Student: A glutamate on one helix of this target, a bacterial SDR family NAD(P)-dependent oxidoreductase, faces both an arginine and an aspartate of the starting nanobody.

The target sequence is: MNTSSTMNKPLAGKKALVTGGARGIGAAIVKRLAEDGASVAFTYVSAQSKAEELVQEVKSAGGHALAIRADSADAGAVKGAVEEAIQAFGGIDILVNNAGIAGLKPYDQYTLEEFRSNGGG

The nanobody starts as: QVQLQESGGGLVQPGGSLRLSCAASGSISSINRMGWYRQDPGKGRELVALIFTNGYTHYAGSVKGRFTISRDNAKNTVYLEMSSLKPEDTAVYYCNARLMRINGIDQEFWGQGTQVTVSS

This is the structural model for those sequences.
Amino acid sequence: MNTSSTMNKPLAGKKALVTGGARGIGAAIVKRLAEDGASVAFTYVSAQSKAEELVQEVKSAGGHALAIRADSADAGAVKGAVEEAIQAFGGIDILVNNAGIAGLKPYDQYTLEEFRSNGGG
Amino acid sequence: QVQLQESGGGLVQPGGSLRLSCAASGSISSINRMGWYRQDPGKGRELVALIFTNGYTHYAGSVKGRFTISRDNAKNTVYLEMSSLKPEDTAVYYCNARLMRINGIDQEFWGQGTQVTVSS
Repeated sequence: MNTSSTMNKPLAGKKALVTGGARGIGAAIVKRLAEDGASVAFTYVSAQSKAEELVQEVKSAGGHALAIRADSADAGAVKGAVEEAIQAFGGIDILVNNAGIAGLKPYDQYTLEEFRSNGGG
Repeated sequence: QVQLQESGGGLVQPGGSLRLSCAASGSISSINRMGWYRQDPGKGRELVALIFTNGYTHYAGSVKGRFTISRDNAKNTVYLEMSSLKPEDTAVYYCNARLMRINGIDQEFWGQGTQVTVSS
């Protein structure tokens, strides 16, 4: 009996961080990245119940998610969240600045590698 | 259950130095980061410094070069060395610990706070 190709997991082994990922467009991004095989960390500010629901949804589908509360508007919260995700996943390959946190641009995907290099990692 | 006990706050002159300590006890093996926050009257609580179990540190821009965070793993104690203190550093300083939970929500614990007052 033949099985379908696993080409529908194009992000297997990748690790992502999504800012503002507990609801709306951010949550959709988290779900899609996890469906594609990534381990996904996401930040939230106050919507803990939504963050918990999203984590359980990803877990139930066989994925890996980490909700990180980021309660600061400065770039330090993002750097802290990146480091927490690195400790949890062993690295970060993709950064999606959905929330527009200060010090990041919405399209700044490649700065994660520069960010890690500048931090000595 | 994690408990955090701060000490070392007080009154100091501008330009002076203080060392804050935060001792962690209880179920501490899962703590992935500790840090210091401060709350200035009339403002929300602000991140000051973080330290992670792998030694990575982060500082708020307003304290870089003046404050140093460190950890003594044997004592489960985090320190904040504060130098070149300014009146705007006056605040209640809170110790914070975060436990990492893959496929869950990180759990946070807070100390009760210690007052730092910088005045001439």

What surrounds that glutamate?

Tutor: Numbering sequentially along each chain, it is E84, salt-bridged to binder R98 and close to binder D106. CDR2 lies along the same helix, while CDR3 reaches the target strand containing A65 and R69. All structures here are computed models, and every outcome is a prediction drawn from them, not a measurement.

Student: How does the binder variant N32D+Y56W compare with the start?

Tutor: It probably does far worse. Originally, binder N32 grazes target E84 and Q87, and binder Y56 rests against target E83. The variant cannot be placed reliably. Aspartate might repel E84, or tryptophan might crowd the helix, but neither mutation is isolated.

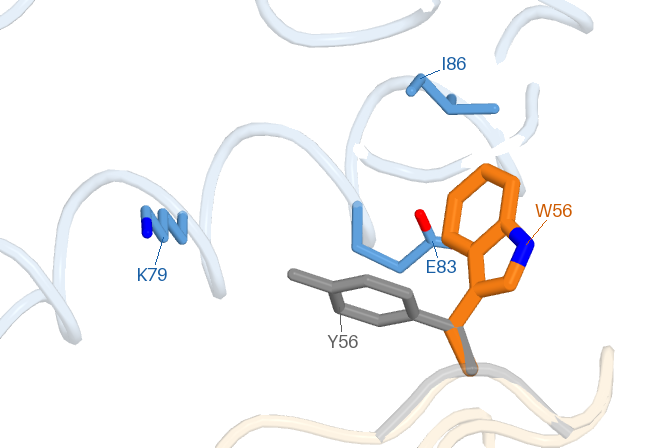
Y56W overlaid on the earlier pose near target K79, E83 and I86, with the old side chain gray, the new orange and target residues blue. The close-ups each come from a single predicted structure, whose polar contacts are dashed; the text counts only contacts that most of the models share.

Student: What does G104Y do to the interaction?

Tutor: It is predicted to tighten it, and this becomes the working design. In CDR3, glycine lightly touches target V55, A65 and A67. Tyrosine also brushes K59 and L66, and binder I105 gains packing against target Q48. Replacing flexible glycine may steady the loop.

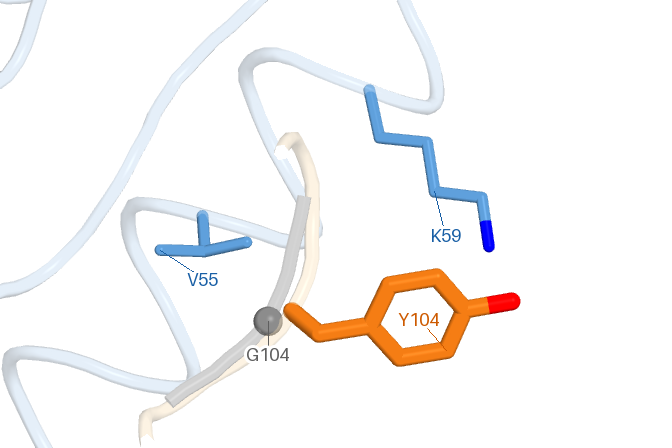
G104Y beside target V55 and K59.

Student: True or false: Y56F weakens binding.

Tutor: False; predicted binding barely shifts, so tyrosine stays. In the working design, Y56 has no consistent target contact, while phenylalanine lies against target E83. The hydroxyl seems to contribute little at this stage.

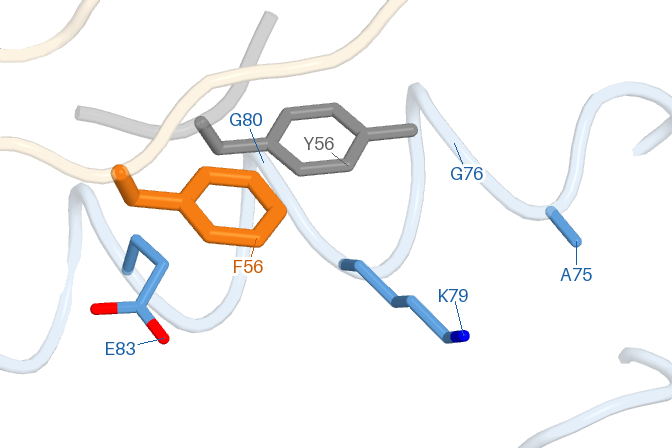
Y56F near target G76, K79, G80 and E83.

Student: Suppose N32S were present. Would the binder be poorer?

Tutor: No, it is expected to be better, and the mutation is kept. Where asparagine in CDR1 only skims target E84 and Q87, serine packs against E84 and hydrogen-bonds to it. The shorter side chain probably puts its donor at a suitable distance. Binder Y56 also gains a hydrogen bond to the target's G76 backbone and packing on K79 and G80.

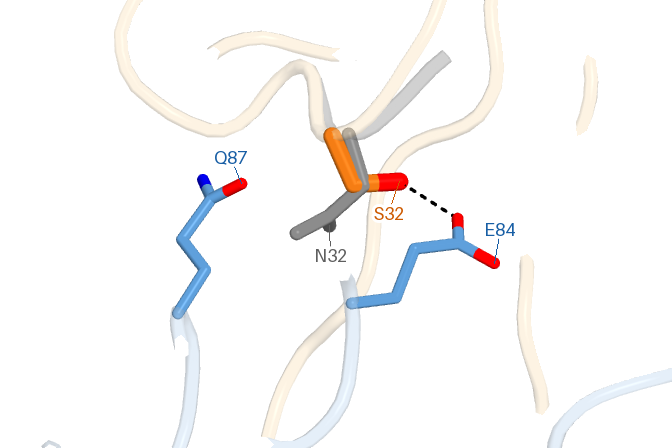
N32S with target E84 and Q87.

Student: I wonder whether F52T+D106A makes a weaker binder.

Tutor: A stronger one, by prediction, and both mutations carry forward. In CDR2, F52 covers target G80 and E84, whereas threonine meets G80 and E83. In CDR3, position 106 trades a hydrogen bond to target Y44 for backbone pairing with target A67. Binder R33 now contacts target E84, and binder H58 contacts target D74 and A77, although binder T53 and N54 lose contacts. Less bulk against the helix or less negative charge near an acidic surface could help; the credit cannot be divided.

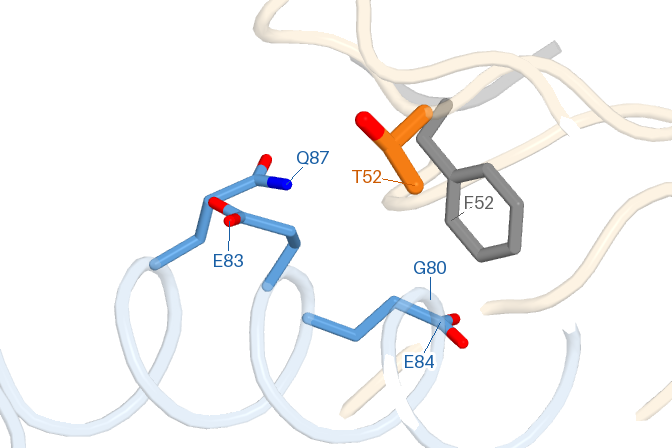
F52T against target G80, E83, E84 and Q87.

Student: Evaluate S32A+R98E against the working design.

Tutor: It probably falls far short and is dropped. Binder S32 and R98 both engage target E84, and R98 also hydrogen-bonds to the backbone of target R69. No dependable pose emerges for the variant. Removing a hydroxyl and reversing a charge plausibly turns attraction to E84 into repulsion.

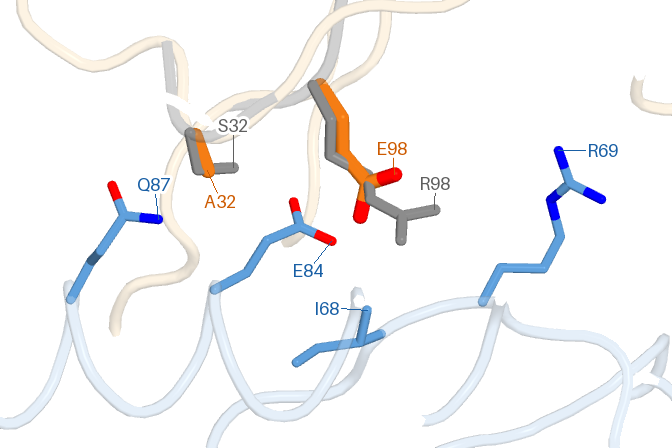
S32A+R98E overlaid on the earlier pose, with target I68, R69, E84 and Q87.

Student: Say what T53S does to the interaction.

Tutor: Nothing notable; the modelled interaction holds, and threonine stays. Either residue at this CDR2 position only grazes target Q87, so the methyl group appears to matter little.

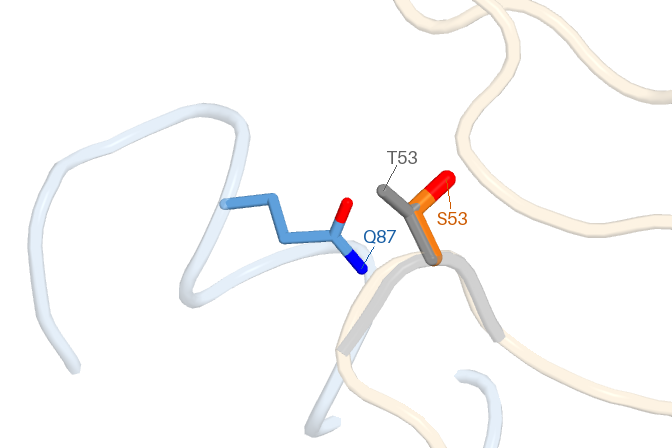
T53S beside target Q87.

Student: True or false: Y56L makes the binder weaker.

Tutor: True, far weaker in the prediction, so Y56 remains. Tyrosine now bonds to the target's G76 backbone and lies across K79, G80 and E83, while leucine scarcely reaches K79 and G80. Binder T52 and H58 also lose some packing, and new contacts from binder R33 and Y37 to target D71 do not compensate. Given the earlier tolerance of phenylalanine, a flat ring may be what suits this glycine-bearing helix face.

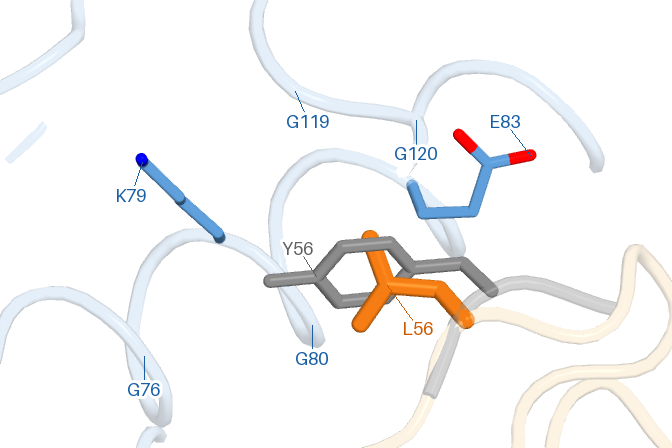
Y56L with target G76, K79, G80 and E83.

Student: With S32M+I105V, would the binder be poorer?

Tutor: No, it is predicted to be about as good, and neither is adopted. Methionine loses serine's hydrogen bond to target E84 but packs against E84 and Q87, and its backbone bonds to Q87. In CDR3, valine retains target E52 and A67 while exchanging Q48 for Y44 and A51. Gains and losses may cancel.

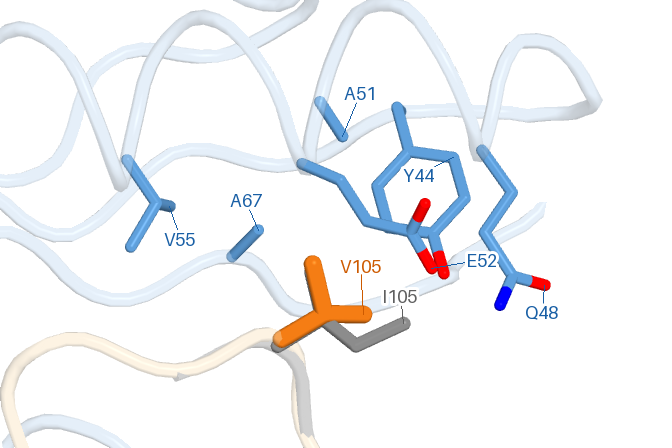
I105V among target Y44, Q48, A51, E52 and A67.

Student: Can you tell me whether N103L weakens binding?

Tutor: Yes, computed binding is weaker, so asparagine stays. This CDR3 residue rests on target K59 and hydrogen-bonds to the backbone at G63 and A65, including a backbone-to-backbone bond with A65. Leucine keeps no lasting contact, and binder T52, H58 and I102 lose some packing, though R33 and Y37 reach target D71. A nonpolar side chain cannot bond to exposed backbone, which may unseat the loop.

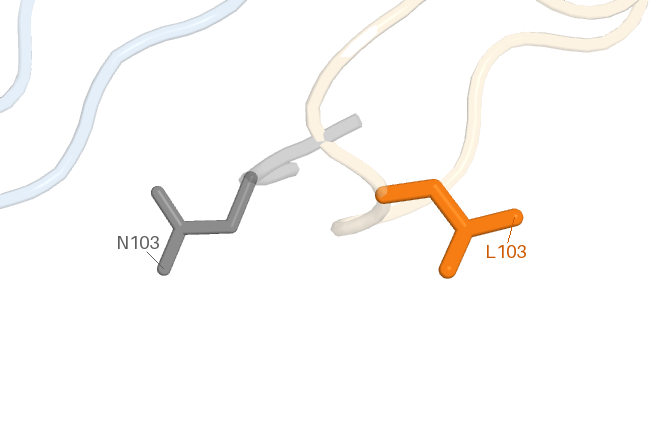
N103L, with the old binder overlaid on the new pose and no target residue drawn.

Student: How does S32F+H58E compare with the working design?

Tutor: It probably underperforms badly and is set aside. Binder S32 bonds to target E84, while H58 in CDR2 bonds to target D74 and sits against G76 and A77. The variant has no trustworthy placement. Phenylalanine could crowd E84 and glutamate could repel D74, but their effects are not separated.

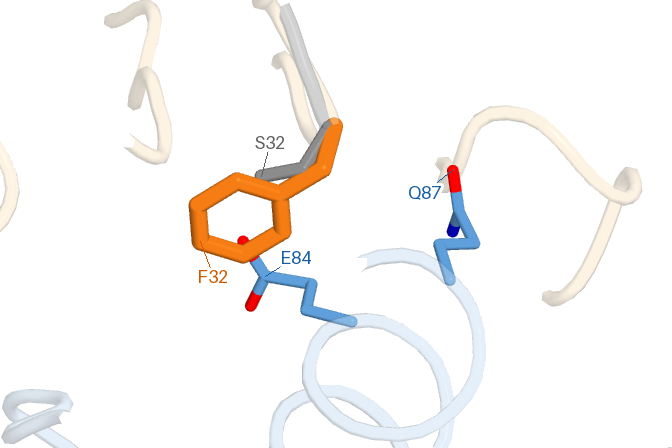
S32F overlaid on the earlier pose, beside target E84 and Q87.

Student: What does R98I do to the interaction?

Tutor: It is predicted to loosen it greatly, so arginine stays. Isoleucine can supply neither the salt bridge to target E84 nor a side-chain bond to the target's R69 backbone, and the binder's position becomes uncertain. This single mutation suggests that losing arginine is costly even without charge reversal.

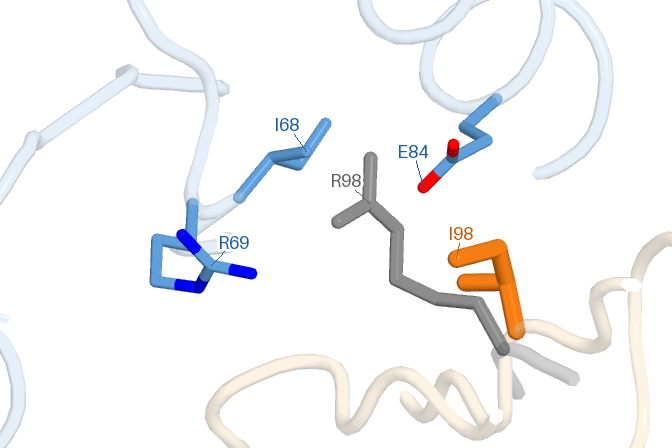
R98I with target I68, R69 and E84.

Student: True or false: S32Y weakens the binder.

Tutor: True, predicted binding is much weaker, and serine is retained. Tyrosine spreads over target E84, Q87 and A88, but the hydrogen bond to E84 disappears, the pose shifts, and binder T52 leaves target G80. Since methionine is tolerated alongside I105V, the trouble may be the ring's rigid bulk.

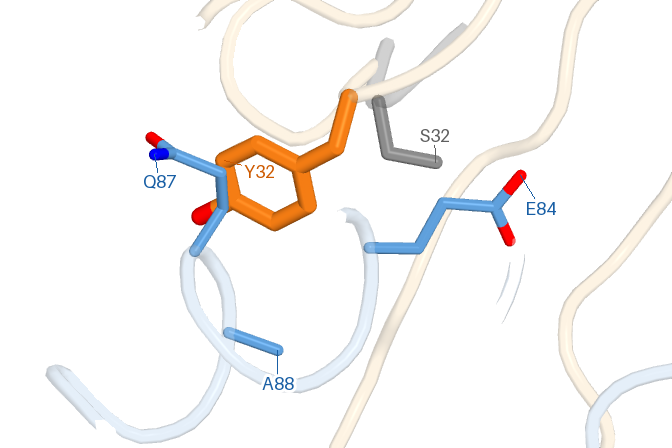
S32Y near target E84, Q87 and A88.

Student: Suppose it carried M100V. Would it bind more poorly?

Tutor: No, it is expected to bind better, and valine joins the working design. Both residues contact target L66 and I68 from CDR3, but valine meets A88 instead of E84. A compact, branched side chain seems to suit this nonpolar patch between strand and helix. Binder I31 also gains a backbone hydrogen bond to target Q87, and binder A106 settles against target I68.

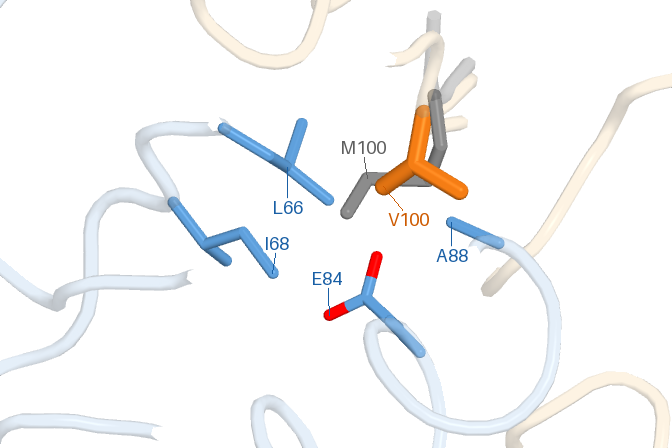
M100V among target L66, I68, E84 and A88.

Student: I wonder if S30N+N103S makes it weaker.

Tutor: Not weaker, just equivalent in the prediction, so neither is kept. Position 30 in CDR1 only brushes target Q87 either way. Serine at 103 preserves the packing on target K59 and backbone pairing with A65, trading another bond to A65 for one to H64. Unlike leucine, a small polar residue appears able to hold the loop there.

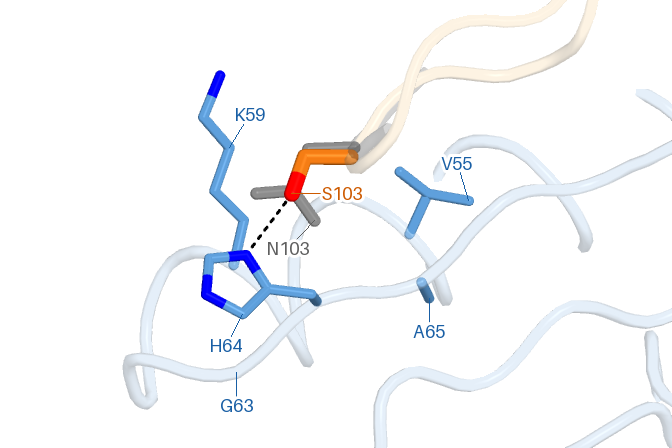
N103S with target K59, G63, H64 and A65.

Student: Evaluate L50I against the working design.

Tutor: It probably matches it, and leucine stays. In CDR2, leucine skims target A77, and isoleucine adds only glancing contact with G76 and G80, apparently too little to matter.

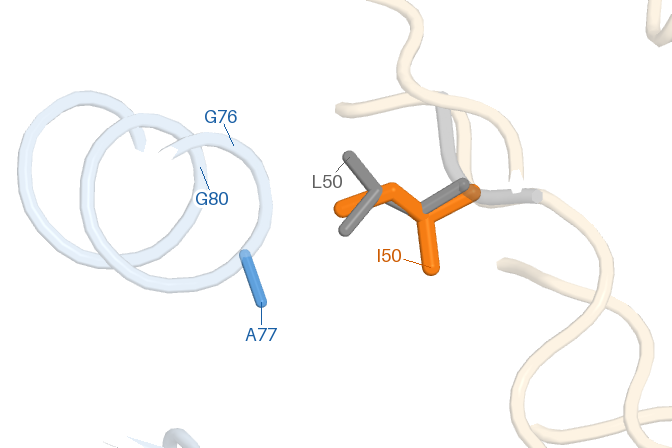
L50I near target G76, A77 and G80.

Student: Which design is best overall?

Tutor: The one carrying N32S+F52T+M100V+G104Y+D106A. It is predicted to bind far better than the start, with a confidently modelled interface.

Its sequence is: QVQLQESGGGLVQPGGSLRLSCAASGSISSISRMGWYRQDPGKGRELVALITTNGYTHYAGSVKGRFTISRDNAKNTVYLEMSSLKPEDTAVYYCNARLVRINYIAQEFWGQGTQVTVSS

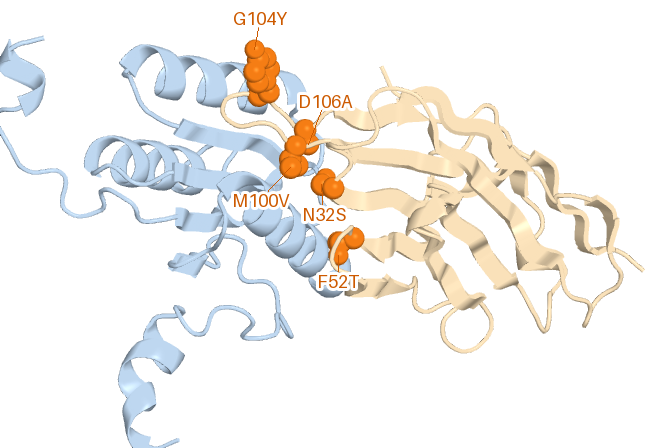
The final complex, with the target pale blue, the binder pale orange and side chains that differ from the start as orange spheres.

Student: What does this target want from a binder?

Tutor: The predictions favor hydrogen-bond donors and positive charge facing its acidic residues: binder R98 and a small S32 for E84, binder N54 for E83, and binder H58 for D74. Along the helix, they favor an aromatic ring at binder position 56.

In CDR3, they favor compact, nonpolar valine at 100 against target L66, I68 and A88, a small polar residue at 103, and tyrosine over glycine at 104. The loop's backbone pairs with target A65 and A67, while binder E108 forms a salt bridge with target R69. Binder T52 and A106 are supported only as a pair.

They disfavor replacing binder R98, leucine at 56 or 103, and a bulky ring at 32. New acidic side chains facing target D74 or E84 also look risky, though that evidence comes only from paired mutations.